Student: The target is an arsenate reductase from Actinomycetes, with this sequence: MDSLLTTDACTLPTTDRPLRLAEFDDLFETSVHQAEFAGDLVRLQLTGEVGLEARVRDLAERESACCSFFTFELTGDDEHLTLDISVLPQHRDLLDDLAARARRLSA

The binder is a nanobody that starts as: QLQLVESGGGLVQAGGSMRLSCAASGFIDIDSMGWHRQAPGKQRELVAKIKINVRRYDDSVKGRFTISRDNTKNTVYLQMNSLKVEDTAVYYCAAIDLSYDPDTPYWGQGTQVTVSS

Predicted complex (target, then binder):
């Protein structure tokens, strides 16, 4: 948990990180129904209301702009969206923490 | 002059691989780049696009195609593996530049990809 709030690998100010993390938590709680680990890759399966793909893409782009350790790949549409998140090996702990949140918060 | 120059297209057998490149020149503040394709008689459709570390793929190419970008050269690539006859189309490079109209893509002239069985 704390690694996402405290990492030196992200340029997002530490006071803004809880807000960004809350955006991911909301996505996990409302839209993610499956999270799978595959080494340095996490695959999330999402479904939701119209506009889900655009909202996920916007969140990933904003995270990518300030925090270079994640790579995001999106496939599908609002009804069946796949989000793949990967990292370089030195940032595996960040991916593990994000994935644990996704698993805990998704139904 | 604003230019998107595609290269790398041609004829390839099914199951083969091909790499497309698109070099951008004259652009000021490129936000995103990508590839669309248009088969005869069909509408142009998204294949892949990239912005920063976020990539988007059409379902029909996921796992087979990979988009990447070299920001130092303003060049986007599309690595196409396990090609199918259905991938036959004209492939167009697209770019969004924030200094122009950020809602309207600028298009290249296209490169033909033909996959034979």
């Amino acid at each position: 948990m704390d690694s996402l709030l405290t990492t030196d690998a992200c340029t997002l100010p530490t006071t803004d990180r809880p807000l960004r993390l809350a955006e991911f938590d909301d996505l996990f709680e409302t839209s993610v129904h499956q999270a799978e680990f595959a080494g340095d890759l996490v695959r999330l399966q999402l479904t939701g209301e119209v506009g889900l793909e655009a909202r996920v893409r916007d969140l990933a782009e904003r995270e990518s702009a300030c925090c270079s350790f994640f790579t995001f790949e999106l496939t599908g549409d609002d009804e069946h969206l796949t989000l793949d998140i990967s990292v370089l090996p030195q940032h595996r702990d960040l991916l593990d923490d994000l994935a644990a949140r996704a698993r805990r918060l998704s139904a | 002059q604003l230019q998107l120059v595609e290269s790398g297209g041609g004829l390839v057998q099914a199951g083969g691989s091909m790499r497309l490149s698109c070099a951008a020149s004259g652009f000021i503040d490129i936000d995103s780049m990508g590839w669309h394709r248009q088969a005869p008689g069909k509408q142009r459709e998204l294949v892949a696009k990239i912005k920063i570390n976020v990539r988007r793929y059409d379902d029909s190419v996921k796992g087979r195609f990979t988009i990447s970008r070299d920001n130092t050269k303003n060049t986007v690539y599309l690595q196409m593996n396990s090609l199918k006859v259905e991938d036959t189309a004209v492939y167009y490079c697209a770019a969004i530049d924030l200094s122009y109209d950020p809602d309207t893509p600028y298009w290249g002239q296209g490169t033909q990809v033909t996959v034979s069985s």

Where does it sit?

Tutor: Its CDR2 loop pairs with a target strand through backbone hydrogen bonds to Phe72 and Leu74, and meets a neighbouring helical face bearing Glu53, Ala60, Glu61, Ser64 and Ala65. Numbering is sequential along each chain, with no antibody scheme. All structures and outcomes here come from computer prediction, and none is measured.

Student: What does changing the binder's valine 54 to isoleucine do?

Tutor: Val54 nestles against target Ala60, Glu61 and Phe72. Predicted binding is greatly reduced, and the variant has no reliable placement. The space may be too tight for an extra carbon.

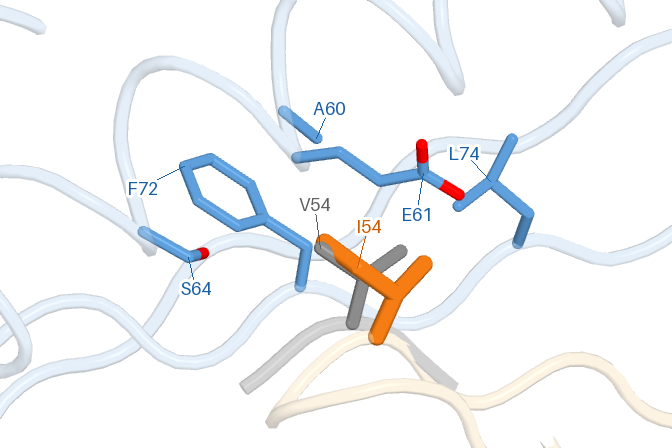
Valine 54 (gray) to isoleucine (orange), with target Ala60, Glu61 and Phe72 (blue). Each close-up shows one of several predicted models, with close polar atoms joined by dashes; some don't hold up in repeat predictions, and the text doesn't count them.

Student: And isoleucine 52 to leucine?

Tutor: Ile52 rests on target Ser64 and Ala65. This variant comes out ahead in the prediction and becomes the running best. Leucine touches the same pair, so its different branching may simply fit the helix better.

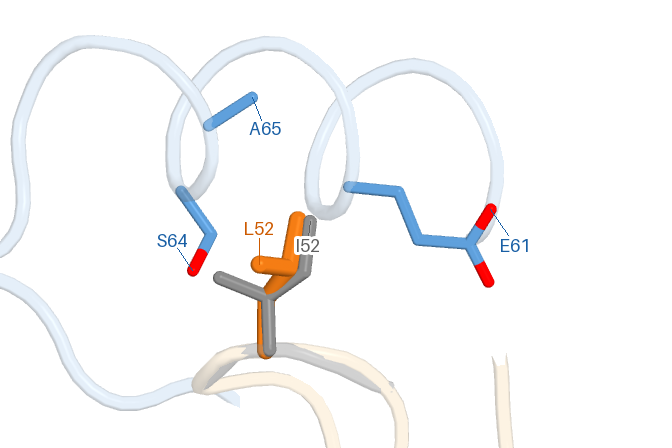
Isoleucine 52 to leucine, beside target Ser64 and Ala65.

Student: With Leu52 carried forward, what about valine 54 to tyrosine?

Tutor: Valine sits between the target's helix and Phe72. The mutation is expected to hurt badly, and no dependable pose emerges. As with isoleucine, crowding is the likely cause.

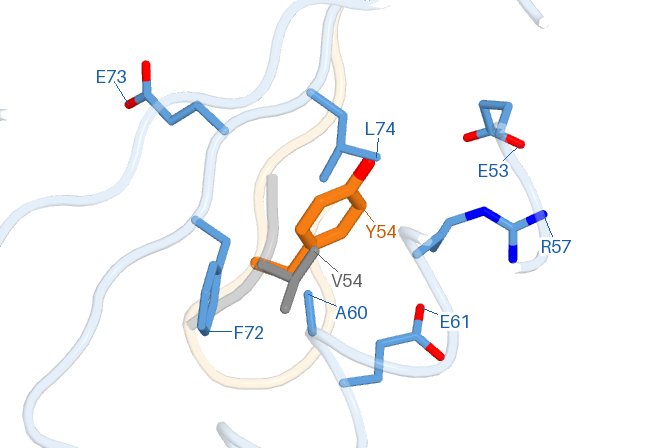
Valine 54 to tyrosine, overlaid on the earlier pose near target Ala60, Glu61 and Phe72.

Student: How does arginine 55 to aspartate fare?

Tutor: Arg55 lies against target Glu73 while its backbone bonds to Phe72 and Leu74. Predicted binding falls sharply, leaving the complex uncertain. A negative charge beside Glu73 could disrupt the strand pairing.

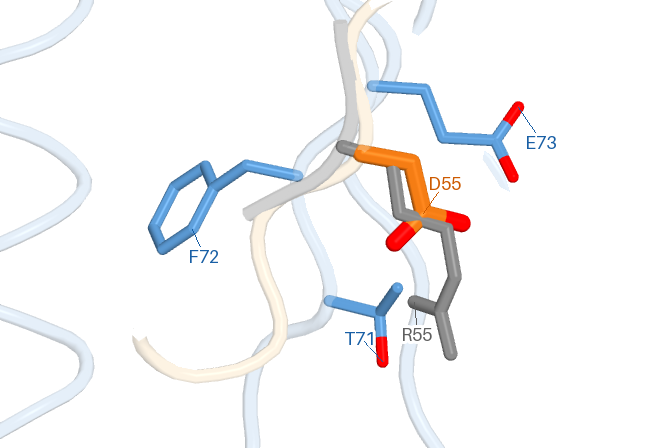
Arginine 55 to aspartate, overlaid on the earlier pose near target Phe72 and Glu73.

Student: What about lysine 49 to tryptophan?

Tutor: Lys49 is near target Arg57, another positive charge. The mutation is predicted to diminish binding greatly, with no convincing placement. Any relief from repulsion may be outweighed by the bulky ring.

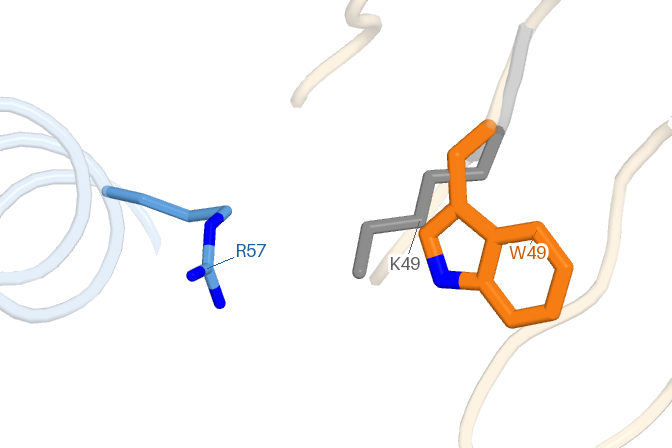
Lysine 49 to tryptophan, overlaid on the earlier pose near target Arg57.

Student: And leucine 52 to glycine?

Tutor: Leu52 covers target Ser64 and Ala65. Glycine comes out far behind in the prediction, without a settled pose. Removing the side chain probably costs that packing and loosens the loop.

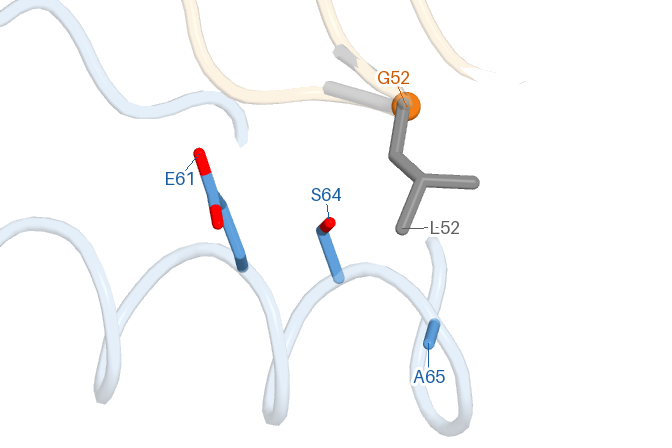
Leucine 52 to glycine, beside target Ser64 and Ala65.

Student: What happens with tyrosine 57 to arginine?

Tutor: Tyr57 leans on target Glu73 and shares a backbone hydrogen bond with Leu74. Predicted binding is reduced. Arginine forms a salt bridge with Glu73 but loses both earlier contacts, which suggests that the charge pair cannot replace them.

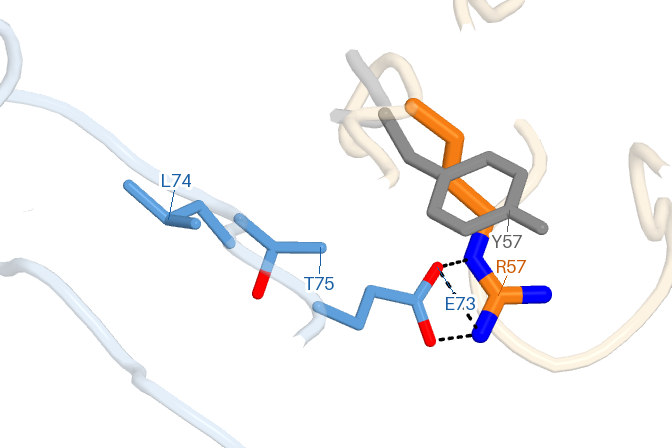
Tyrosine 57 to arginine, beside target Glu73 and Leu74.

Student: And arginine 56 to asparagine?

Tutor: Arg56 touches target Glu53, forms a salt bridge with it, and bonds to the Gly76 backbone. Predicted binding is essentially unchanged, so the running best keeps arginine. Asparagine hydrogen-bonds to Glu53, while binder Lys62 gains a bond to target Thr82 and binder Asp59 loses one to Gly76. These exchanges may roughly cancel.

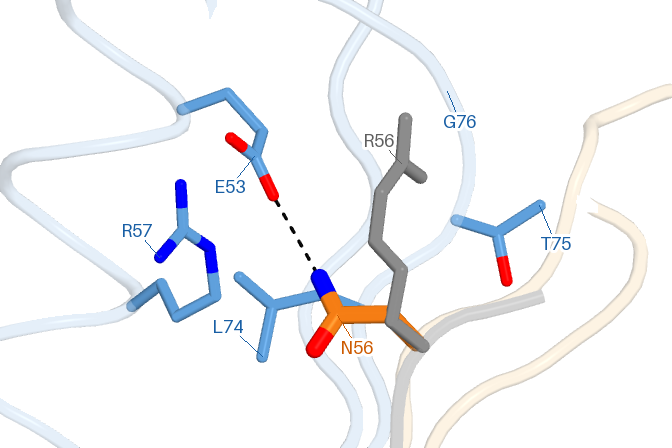
Arginine 56 to asparagine, near target Glu53 and Gly76.

Student: What does lysine 51 to arginine do?

Tutor: Lys51 lies against target Glu61 in a salt bridge. The swap is expected to hurt severely, and the binder cannot be placed with confidence. The charge is the same, so side-chain size or shape may matter.

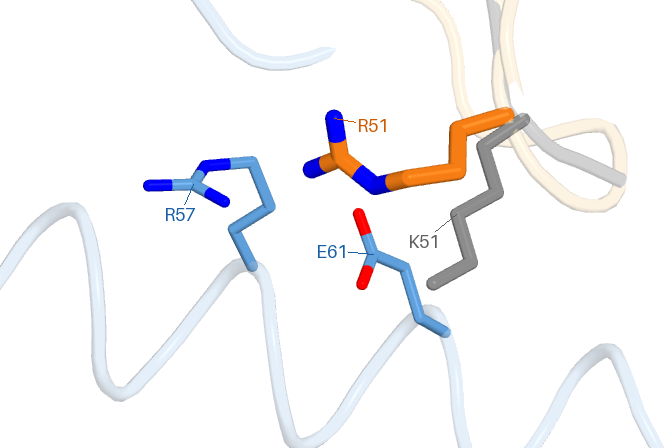
Lysine 51 to arginine, overlaid on the earlier pose near target Arg57 and Glu61.

Student: How about asparagine 53 to serine?

Tutor: Asn53 hydrogen-bonds to the target backbone at Ser68 and Phe70, and its own backbone bonds to Ser64 and Phe72. Predicted binding drops steeply, with no trustworthy pose. Serine is probably too short to span that network.

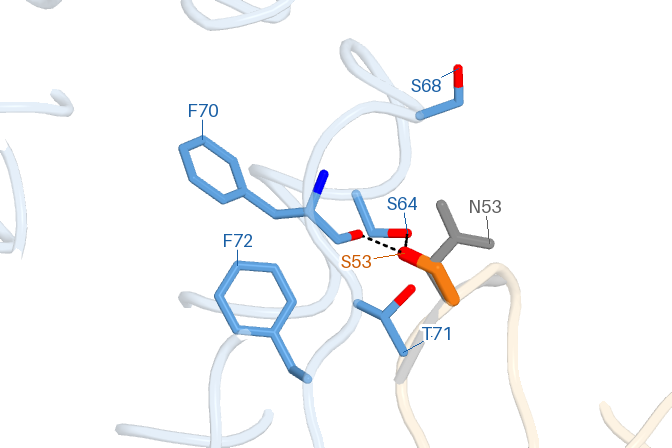
Asparagine 53 to serine, among target Ser64, Ser68, Phe70 and Phe72.

Student: And tyrosine 57 to asparagine?

Tutor: The tyrosine contacts target Glu73 and pairs with the Leu74 backbone. This variant comes out behind in the prediction. Asparagine keeps the pairing and hydrogen-bonds to Glu73, apparently a poor trade for the ring's packing.

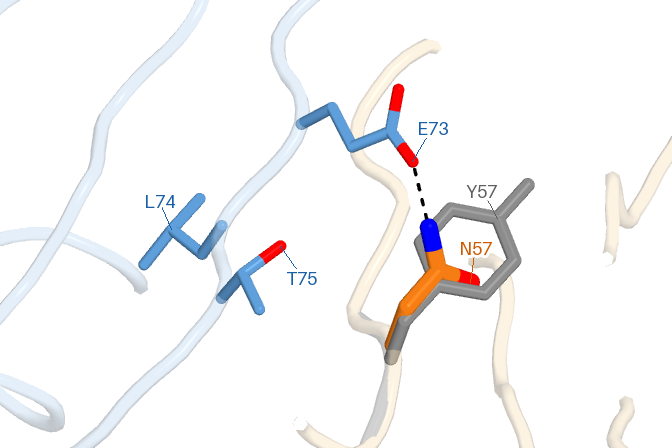
Tyrosine 57 to asparagine, beside target Glu73 and Leu74.

Student: What about leucine 52 to valine?

Tutor: Leucine reaches both Ser64 and Ala65 on the target. The mutation is predicted to diminish binding. Valine touches only Ser64, presumably because it is shorter.

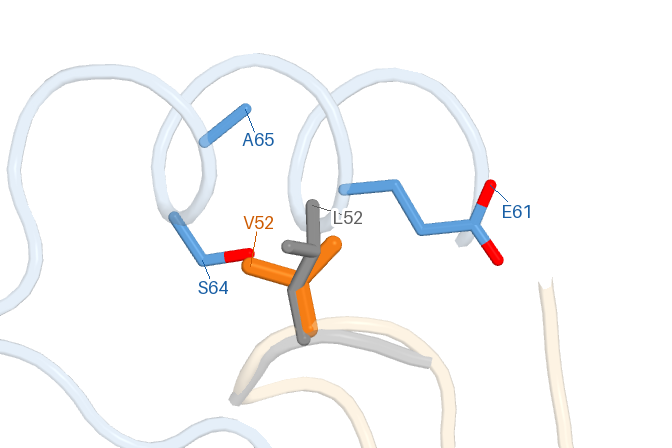
Leucine 52 to valine, beside target Ser64 and Ala65.

Student: What happens with aspartate 31 to glutamate?

Tutor: Asp31, in the binder's CDR1, makes no consistent contact with the target. Predicted binding is reduced. Glutamate makes none either, so the contacts do not explain this result.

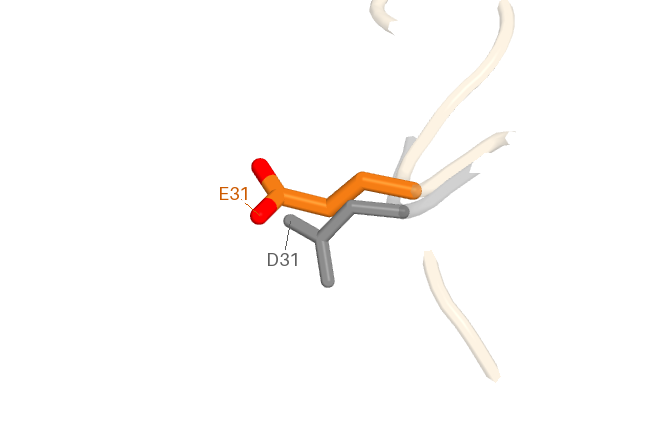
Aspartate 31 to glutamate, with no target residue close enough to draw.

Student: And tyrosine 57 to isoleucine?

Tutor: Tyrosine lies along target Glu73, its backbone bonded to Leu74. Predicted binding is improved, making this the running best. Isoleucine preserves both contacts, and binder Lys62 gains a salt bridge with Glu73. A compact, strand-favoring side chain may maintain the packing while giving that lysine room.

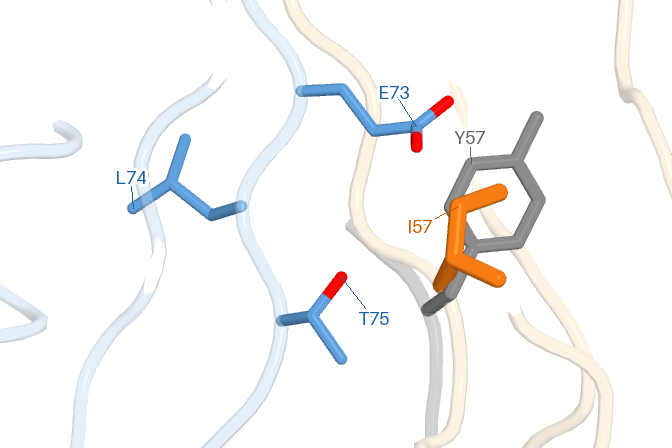
Tyrosine 57 to isoleucine, beside target Glu73 and Leu74.

Student: With Leu52 and Ile57 in place, how does lysine 51 to arginine fare?

Tutor: Lys51 still pairs with target Glu61. Arginine again comes out far behind in the prediction. This time it retains both the packing and the salt bridge, so the contacts leave the loss unexplained.

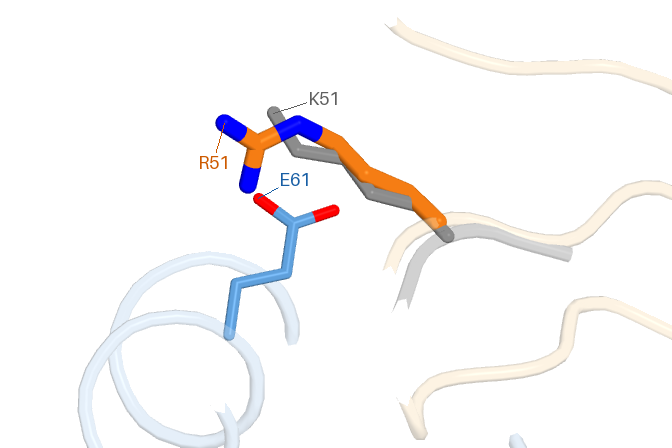
Lysine 51 to arginine, beside target Glu61.

Student: What about leucine 52 to tyrosine?

Tutor: Leucine sits over target Ser64 and Ala65. Predicted binding stays about level, and leucine is kept. Tyrosine touches both and also Glu61, suggesting room for a ring without a clear benefit.

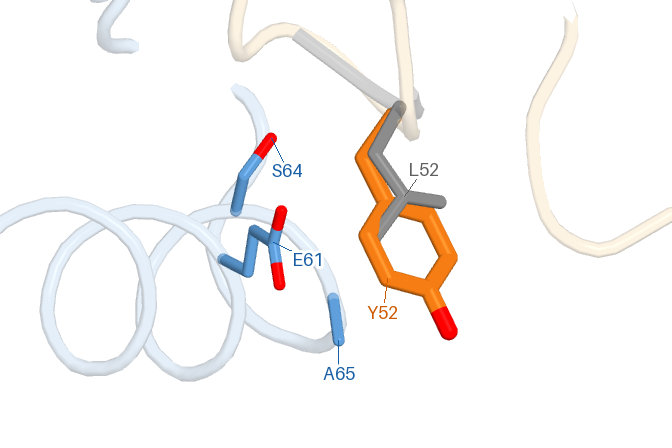
Leucine 52 to tyrosine, beside target Glu61, Ser64 and Ala65.

Student: And asparagine 53 to glutamate?

Tutor: The asparagine links target Ser64, Ser68, Phe70 and Phe72 through hydrogen bonds. This mutation is expected to hurt greatly, and yields no reliable arrangement. Glutamate is longer and its charged side chain cannot donate hydrogen bonds, which probably breaks the network.

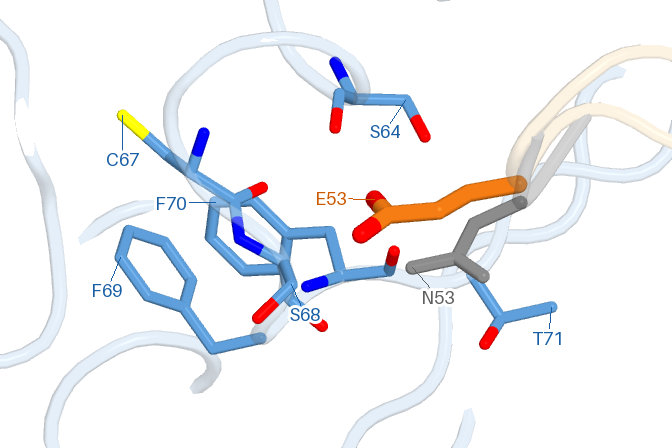
Asparagine 53 to glutamate, overlaid on the earlier pose near target Ser64, Ser68 and Phe70.

Student: What does leucine 52 to aspartate do?

Tutor: Leucine offers a nonpolar surface to target Ser64 and Ala65. Predicted binding is sharply reduced, and the pose is uncertain. Aspartate likely packs poorly and may be repelled by target Glu61.

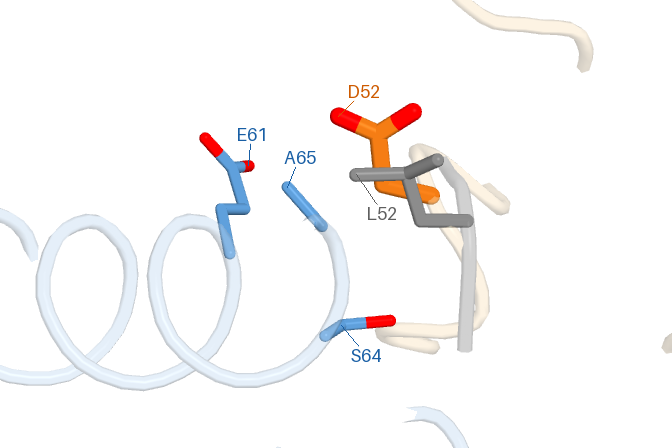
Leucine 52 to aspartate, overlaid on the earlier pose near target Glu61, Ser64 and Ala65.

Student: And leucine 52 to asparagine?

Tutor: Leucine's partners remain target Ser64 and Ala65. The variant falls far behind in the prediction. Asparagine touches only Ser64, binder Asn53 loses its bond to that serine, and binder Arg56 loses its packing against target Glu53. Since asparagine is neutral and near leucine's size, the loss of nonpolar surface is a likely cause.

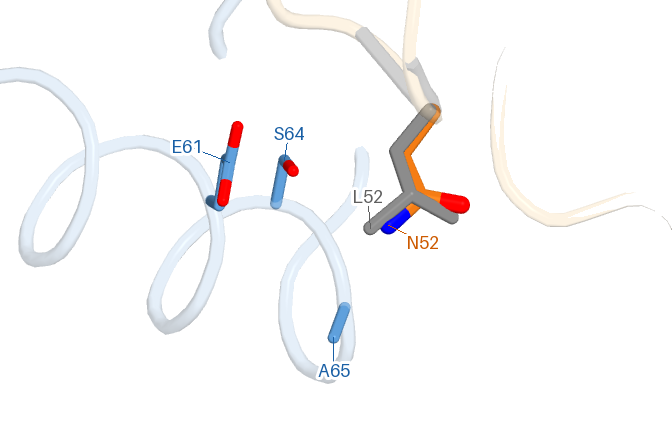
Leucine 52 to asparagine, beside target Ser64 and Ala65.

Student: Which design is best overall?

Tutor: The one combining isoleucine 52 to leucine with tyrosine 57 to isoleucine. Its predicted binding is greatly improved over the start, though confidence in the modelled interface is moderate. Its sequence is: QLQLVESGGGLVQAGGSMRLSCAASGFIDIDSMGWHRQAPGKQRELVAKIKLNVRRIDDSVKGRFTISRDNTKNTVYLQMNSLKVEDTAVYYCAAIDLSYDPDTPYWGQGTQVTVSS

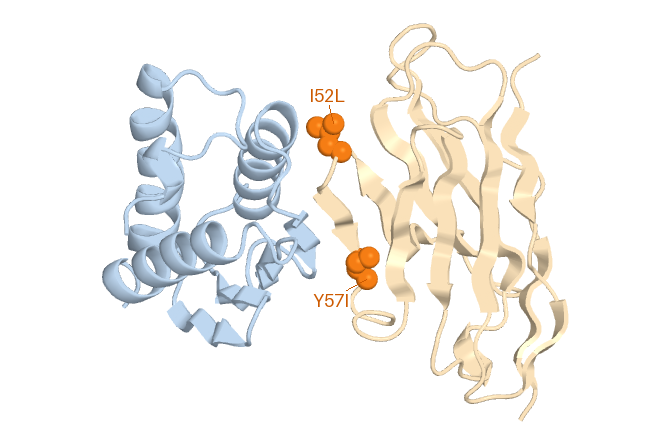
The final complex, with the target pale blue, the binder pale orange, and binder Leu52 and Ile57 as orange spheres.

Student: What does this target want from a binder?

Tutor: The predictions favor a CDR2 that pairs with the target strand through the backbones of Asn53, Arg55 and Ile57. They favor keeping Asn53's amide for the target loop, a small Val54 between helix and strand, and lysine specifically at 51, facing target Glu61. Binder position 52 does best with a sizeable, largely nonpolar side chain, leucine or tyrosine, and 57 with isoleucine. Position 56 accepts arginine or asparagine opposite target Glu53. Framework Asp59 and Lys62 add contacts around target Thr75, though no variant tests them.

On the binder, the predictions argue against extra bulk at 54, tryptophan at 49, arginine at 51, serine at 53, and acids at 52, 53 or 55. They also disfavor glycine, valine or asparagine at 52, glutamate at 31, and trading the packing at 57 for a polar contact.